The target is a bacterial SMP-30/Gluconolactonase/LRE-like region domain-containing protein.

Target sequence: MEFLLVSSANSDEVLRYDATTGFFLDVFASGGGLDNPFGLTFGPDGNLYVSSSLTDQVLRYDGTTGFWRCTFWG

Starting nanobody, numbered sequentially along the chain: EVQLVESGGGLVQAGGSLRLSCAASGFTHDIDSTYWYRQAPGKEREWVAAIDNGGDTNYADSVKGRFTISRDNSKNTVYLQMNSLKPEDTAVYYCNVIVRLAVFLILEYWGQGTQVTVSS

Structure prediction before any mutation:
């Protein structure tokens, strides 16, 4: 299976799409104070890290469930 | 066409070893990182091990010292060597490959999984 993960600054979410069809699937990650997300990466622990540009923070979300785990200040 | 093919699963007695393979083909972009996950019946999928494009590795606490992730770039294949297997390691093991297209945009690929069963 192939997924596209993209940060959505307008909705303050990480969105997941089917990479083959382009159809929207779900909101992979949100919450925890995420504001104007931009950069995203999977870290060495398998979790998703997302920069929150307007708060100067990095948020950590569970790499499987997308639940917010922790916030790091800039 | 992009393909991820896991292999090497099977039935093994506790204390035994298995080596899983994740063979990648058809990728038009460099692979950023590769992960192994596992899912036991009735449980959530859990992260097991990671290797990045620089060769740096990381492991879940439950497998440290027993499992080793490695890569053979000539074959585009990532391995999971599993030693000292326990019944608790019984699960379907999944290969997960990440391609970064941009700072804000990731492609995520999953294999179909390979069953590992550890009997006592």

Structures and outcomes alike are computed rather than measured, with every effect resting on a predicted interface.

Now, when it comes to Phe104Val with Tyr109Phe, predicted binding to the target gets much worse. Both replacements lie in the binder's CDR3. In the starting design, Phe104 forms a backbone hydrogen bond with target Ser7 and rests against target Phe38, while Tyr109 lies against target Glu2. Valine removes an aromatic ring and phenylalanine a hydroxyl, but the mutant has no reliable pose to show which loss matters. The starting design remains the running best.

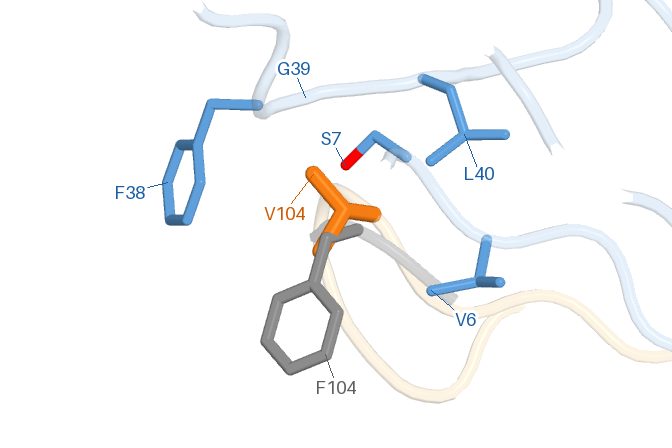
Phe104Val overlaid on the earlier pose near target Ser7 and Phe38, with the old side chain gray, the new one orange and target residues blue. Only one of the repeated predictions is pictured each time, with dashes for its possible hydrogen bonds; a bond that most other predictions lack is treated as absent in the text.

With Arg100Gln and Leu107Lys in place, the binder is predicted to fall far short of the running best. In CDR3, Arg100 hydrogen-bonds to target Thr41 and the backbone of target Leu40, and Leu107 sits against target Leu4. The mutant cannot be placed with confidence. A charged lysine plausibly makes a poor neighbor for Leu4, though the two replacements are not separated here.

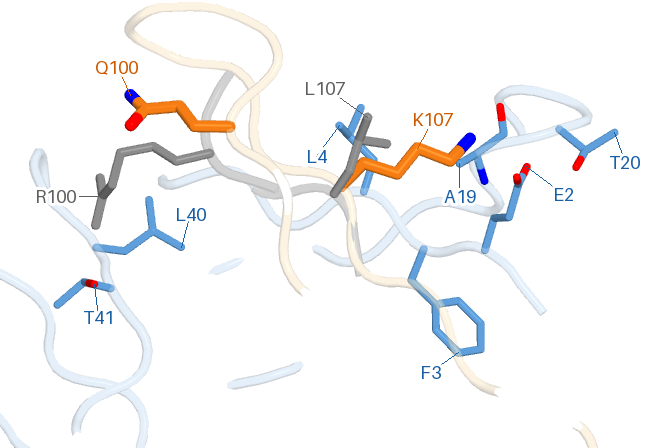
Arg100Gln and Leu107Lys overlaid on the earlier pose, with target Leu4, Leu40 and Thr41.

With Phe104Met and Leu105Pro, the model suggests the binder may well bind far less avidly. Binder Leu105 normally covers target Leu4 and Val6, between residues whose backbones pair with the target's Leu5 and Ser7. No dependable pose emerges. Proline lacks an amide hydrogen and restricts the backbone, so it could disrupt this strand pairing, while methionine gives up the ring beside target Phe38.

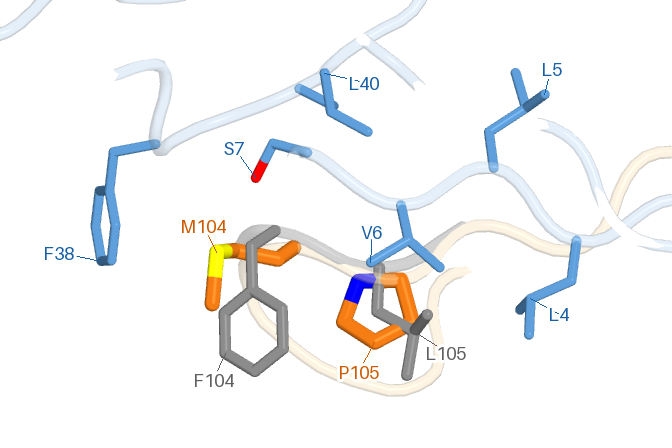
Phe104Met and Leu105Pro with target Leu4, Val6, Ser7 and Phe38.

What Arg100Leu with Leu107His produces is much weaker predicted binding. Leucine cannot make the side-chain hydrogen bonds that arginine offers target Leu40 and Thr41, and histidine brings a polar ring to the position facing target Leu4. Either could be costly, and the mutant's placement is too uncertain to tell.

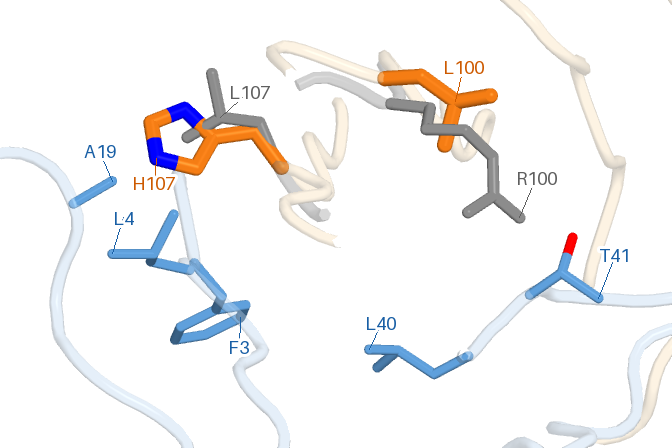
Arg100Leu and Leu107His overlaid on the earlier pose, with target Leu4, Leu40 and Thr41.

Computationally, the binder carrying Ile98Trp and Leu105Tyr binds very unfavorably compared with the running best. The original CDR3 side chains are aliphatic, with Ile98 against target Phe42 and Leu105 against target Leu4 and Val6. Two bulky rings may crowd these surfaces, although there is no trustworthy pose to confirm it.

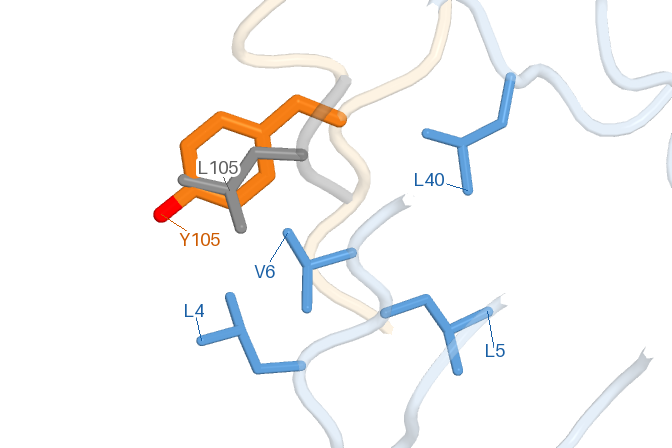
Leu105Tyr overlaid on the earlier pose, with target Leu4 and Val6.

When it comes to Tyr35Arg with Asn58Arg, predicted binding gets far worse. Tyr35, in CDR1, hydrogen-bonds to the backbone of target Phe42 and Gly43 and lies against Phe42 and Gly46. Asn58, in CDR2, touches target Pro44. The model cannot settle on a complex for the mutant. Long, flexible, charged arginines may fit poorly around this target loop.

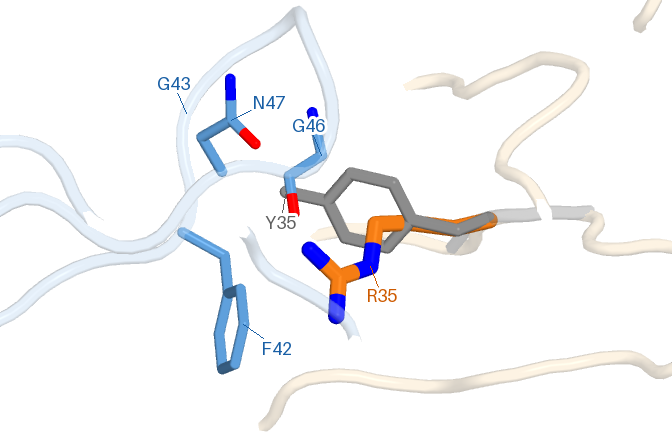
Tyr35Arg overlaid on the earlier pose, with target Phe42, Gly43 and Gly46.

With Tyr35Trp and Leu101Pro in place, the modelled binder appears to underperform the running best by a wide margin. Tryptophan keeps an aromatic ring but lacks the hydroxyl that tyrosine presents to the target backbone. Leu101, in CDR3, only grazes target Leu4, though proline could reshape the binder's loop. Again the pose is unresolved, and the running best is still the starting design.

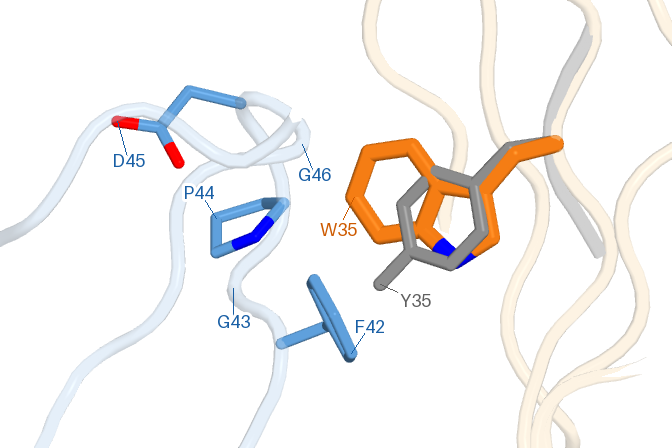
Tyr35Trp overlaid on the earlier pose, with target Phe42 through Gly46.

With Leu101Pro and Phe104Leu, the binder may well bind less avidly, according to the prediction. Pro101 has no lasting target contact. Leu104 keeps the backbone bond to target Ser7 and touches both Ser7 and Phe38, and binder Ile106 gains contact with target Leu5, so the contacts do not explain the decline. Since a pose survives with Pro101, the tryptophan looks the likelier source of the previous mutant's larger loss.

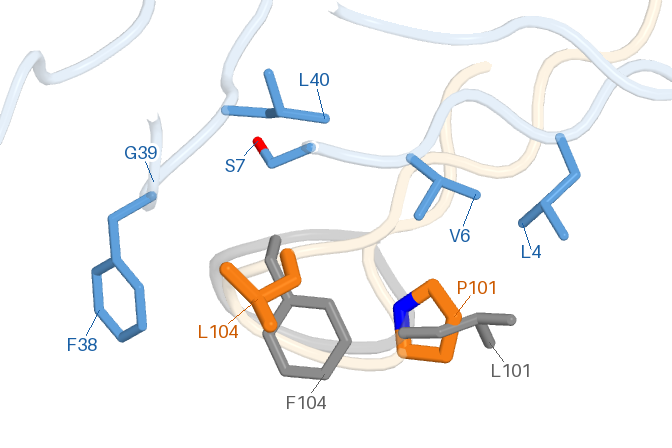
Phe104Leu and Leu101Pro with target Leu4, Ser7 and Phe38.

What Ala50Phe with Glu108Tyr produces is tighter predicted binding. In CDR2, Ala50 scarcely reaches target Pro44, whereas Phe50 rests against it. In CDR3, Tyr108 retains glutamate's backbone bond to target Phe3, adds side-chain contact with Phe3 and Leu5, and hydrogen-bonds to Arg16. Tyrosine seems suited to this spot, offering a ring to the hydrophobic residues and a hydroxyl to the arginine. Binder Asn58 also gains a hydrogen bond to the Pro44 backbone, and framework Tyr37 and Trp110 reach target Thr64. The credit belongs to the pair, and both replacements enter the running best.

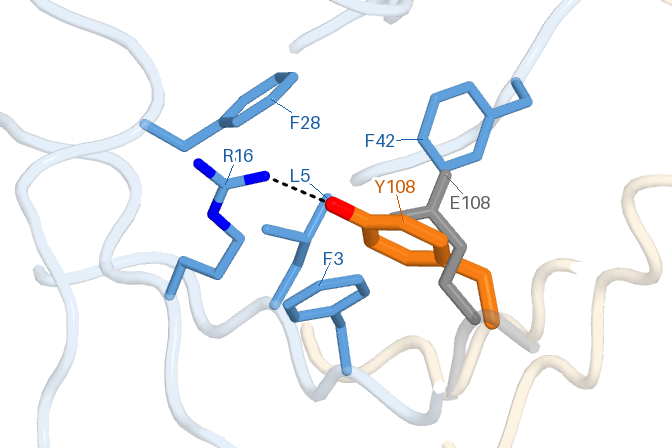
Glu108Tyr with target Phe3, Leu5 and Arg16.

Computationally, the binder carrying Phe104Met and Ile106Asn binds far less favorably than the running best. Met104 preserves the contacts with target Ser7 and Phe38. Asn106 keeps its backbone bond to target Leu5 but loses all of isoleucine's packing against Leu40, Thr41 and Phe42. A polar amide on this largely hydrophobic patch is the likelier cause, though methionine may contribute.

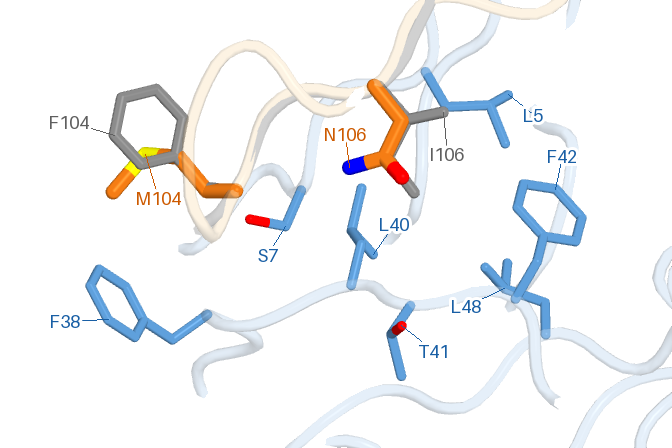
Ile106Asn and Phe104Met with target Leu5, Phe38, Leu40, Thr41 and Phe42.

Now, when it comes to Ile98Lys with Arg100Gln, predicted binding gets better. Lys98 touches target Phe42 as isoleucine did, presumably through its hydrocarbon stem. In the running best, Arg100 bonds only to the backbone of target Leu40. Gln100 keeps that bond and adds one to Thr41, as suits an amide that can both donate and accept. Neither replacement is isolated, and both are carried forward. Glutamine is evidently acceptable here, which turns suspicion toward Leu107Lys in the earlier pairing, although the background differs.

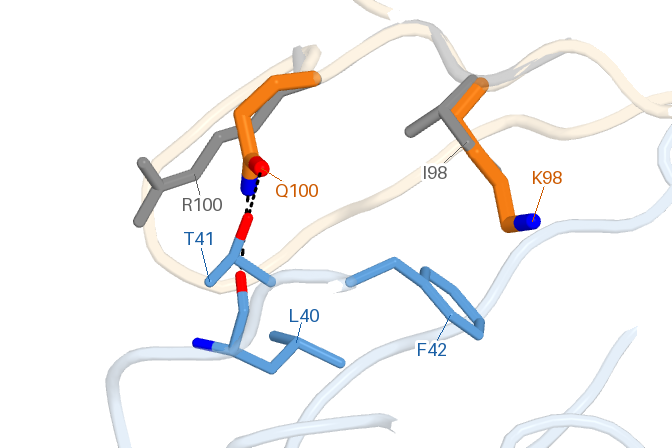
Arg100Gln and Ile98Lys with target Leu40, Thr41 and Phe42.

With Leu101Tyr and Ile106Val in place, the binder is expected to underperform the running best. Tyr101 finds no consistent partner on the target. Val106 keeps the backbone bond to target Leu5 and touches Leu5, Leu40 and Phe42, but no longer Thr41. Binder Tyr108 gains contact with target Phe42, while binder Leu105 loses target Val6. Valine, one carbon smaller than isoleucine, may fill the patch less completely.

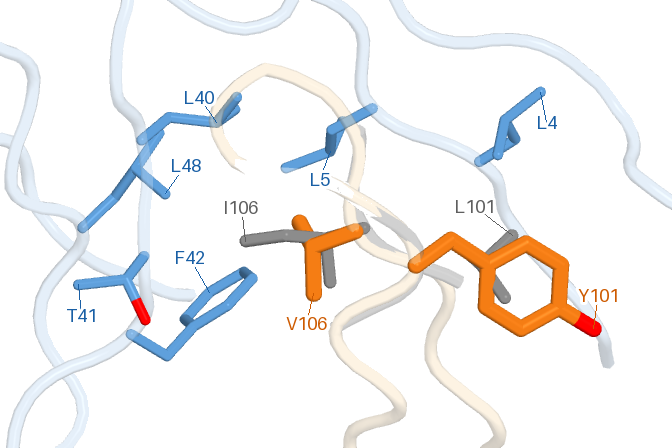
Ile106Val and Leu101Tyr with target Leu4, Leu5, Leu40, Thr41 and Phe42.

With Gln100Leu and Phe104Gln, the modelled binder may well hold the target less avidly. Leu100 loses the hydrogen bonds to target Leu40 and Thr41 and makes no stable contact in their place. Gln104 keeps phenylalanine's contacts and adds a hydrogen bond to target Ser7. That addition apparently cannot offset the lost polar contacts at 100, the lost ring at 104, or both.

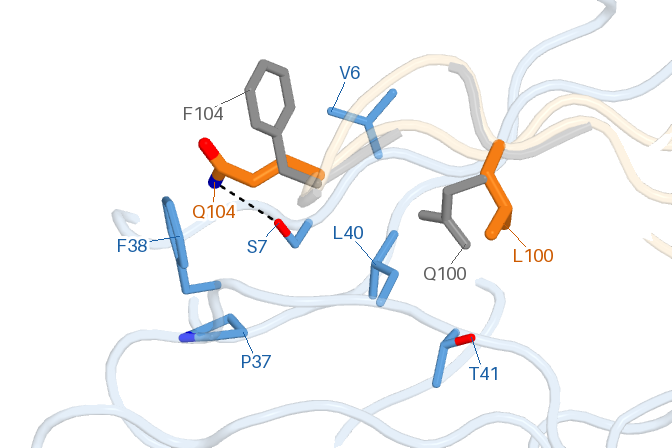
Phe104Gln and Gln100Leu with target Ser7, Phe38, Leu40 and Thr41.

What Phe50Glu with Phe104Tyr produces is weaker binding in the model. Glu50 still touches target Pro44, but binder Asn58 loses its hydrogen bond to that residue's backbone. Tyr104 repeats phenylalanine's contacts with target Ser7 and Phe38. A carboxylate probably suits the nonpolar proline less well than a ring does, although a cost from tyrosine's hydroxyl cannot be excluded.

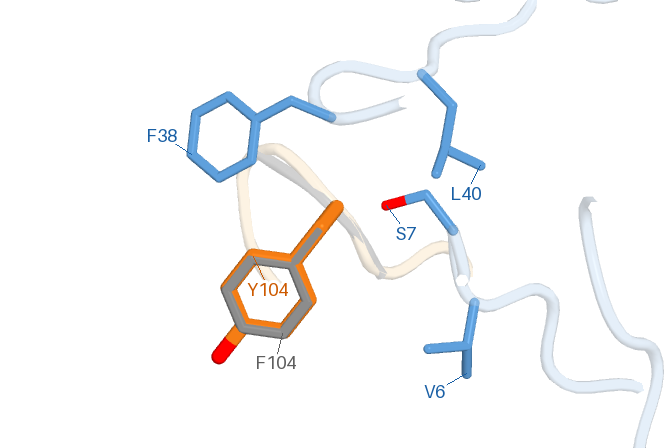
Phe104Tyr with target Ser7 and Phe38.

Computationally, the binder carrying Tyr35Gly and Tyr108Trp compares very unfavorably with the running best. Gly35 gives up the hydrogen bonds to the backbone of target Phe42 and Gly43 and the contact with Gly46, and binder Tyr37 loses its own bond to Gly46. Trp108 spreads over target Phe3, Leu5, Arg16, Phe28 and Phe42 but drops the hydrogen bond to Arg16. Binder Arg45 gains a hydrogen bond to target Thr64. These gains do not compensate, and the large losses in every mutant lacking Tyr35 suggest that it is an anchor.

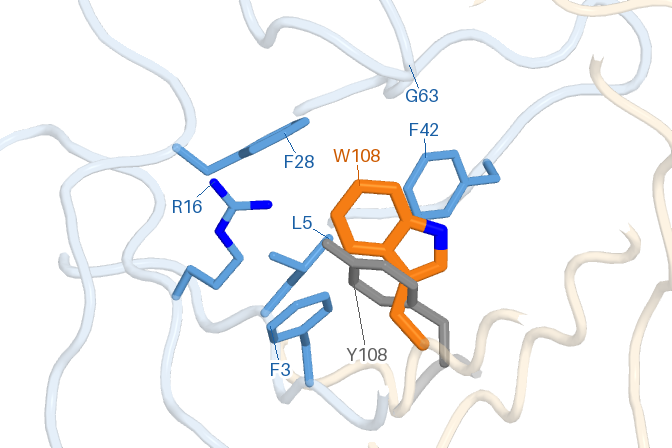
Tyr108Trp with target Phe3, Leu5, Arg16, Phe28 and Phe42.

When it comes to Leu105Ile with Ile106Leu, predicted binding gets worse. Ile105 still meets target Leu4 and Val6, and Leu106 keeps the backbone bond to Leu5 and the packing against Leu40, Thr41 and Phe42. The unchanged contacts leave the result unexplained. These isomers differ in where they branch, so the fit may depend on shape as well as hydrophobicity.

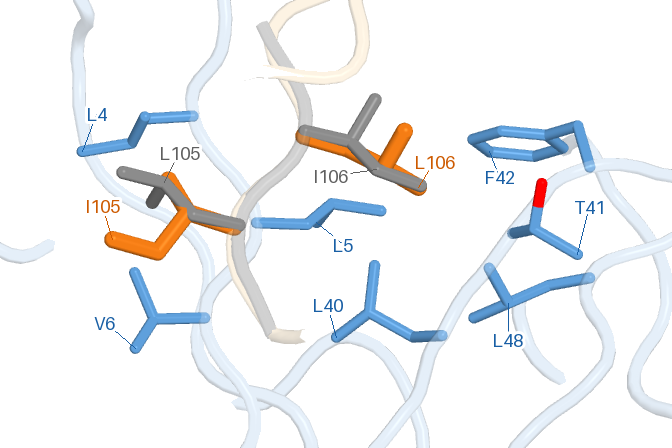
Ile106Leu and Leu105Ile with target Leu4, Val6, Leu40, Thr41 and Phe42.

With Phe27Ile and Tyr109Asn in place, the binder is predicted to outbind the running best. Position 27, in CDR1, has no persistent target contact before or after. Asn109 stays against target Glu2, as tyrosine did, and adds a hydrogen bond to it, plausibly because a short amide donor suits the carboxylate. Binder Glu1 now hydrogen-bonds to target Thr20 and touches target Glu2 despite their like charges, while binder Trp110 loses its backbone bond to target Met1. An indirect contribution from Ile27 remains possible, and both replacements are kept.

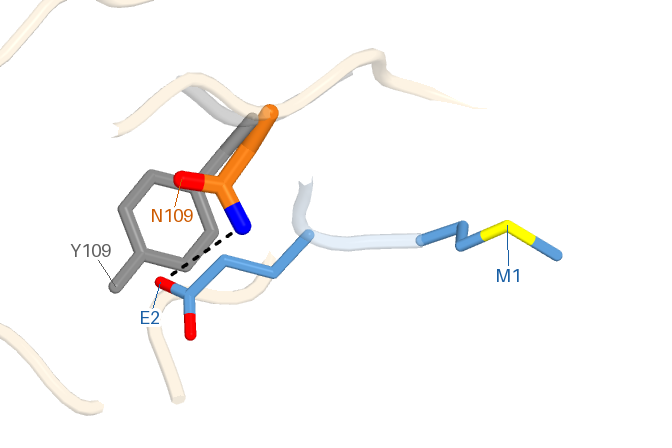
Tyr109Asn with target Met1 and Glu2.

This mutant is the best design overall, carrying Phe27Ile, Ala50Phe, Ile98Lys, Arg100Gln, Glu108Tyr and Tyr109Asn. Its modelled interface is confident, and it is predicted to bind far better than the starting design.

Final sequence: EVQLVESGGGLVQAGGSLRLSCAASGITHDIDSTYWYRQAPGKEREWVAFIDNGGDTNYADSVKGRFTISRDNSKNTVYLQMNSLKPEDTAVYYCNVKVQLAVFLILYNWGQGTQVTVSS

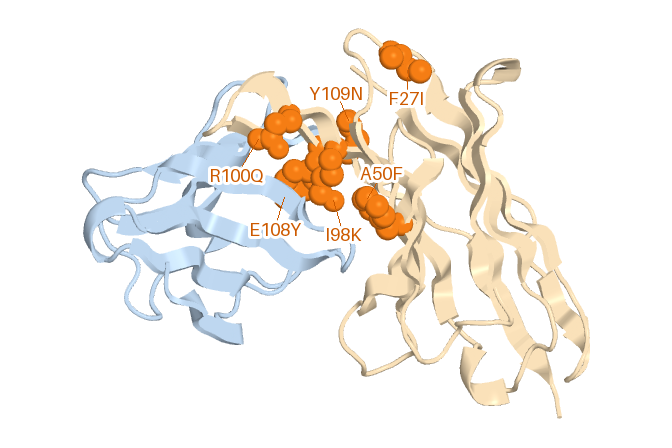
The final complex, with the target pale blue, the binder pale orange and side chains that differ from the start as orange spheres.

The predictions favor a CDR3 that lies along the target as an extra strand, with the backbones of binder residues 104, 106 and 108 pairing with target Ser7, Leu5 and Phe3, and Val103 pairing with Leu40. This strand is best furnished with hydrophobic side chains of particular shapes: Phe104 against target Phe38, Leu105 and Leu107 over Leu4, and Ile106 on Leu40, Thr41 and Phe42. Tyr108 supplies both a ring for target Phe3 and Leu5 and a hydroxyl for Arg16. Amides are favored at the polar sites, with Gln100 at target Thr41 and the Leu40 backbone, and Asn109 at target Glu2, while Lys98 is accommodated beside target Phe42.

Around the target's Phe42 to Gly46 segment, the predictions favor binder Tyr35, Tyr37 and Asn58 hydrogen-bonding to the backbone, with the rings of Trp47 and Phe50 against Pro44. They argue against replacing Tyr35 or Phe104, proline in the paired strand, polar side chains at 106 or 107, leucine at 100, glutamate at 50, and bulky rings at 98 and 105. Even conservative swaps at 105 and 106 are disfavored. Because every replacement comes paired with another, each of these preferences is an inference.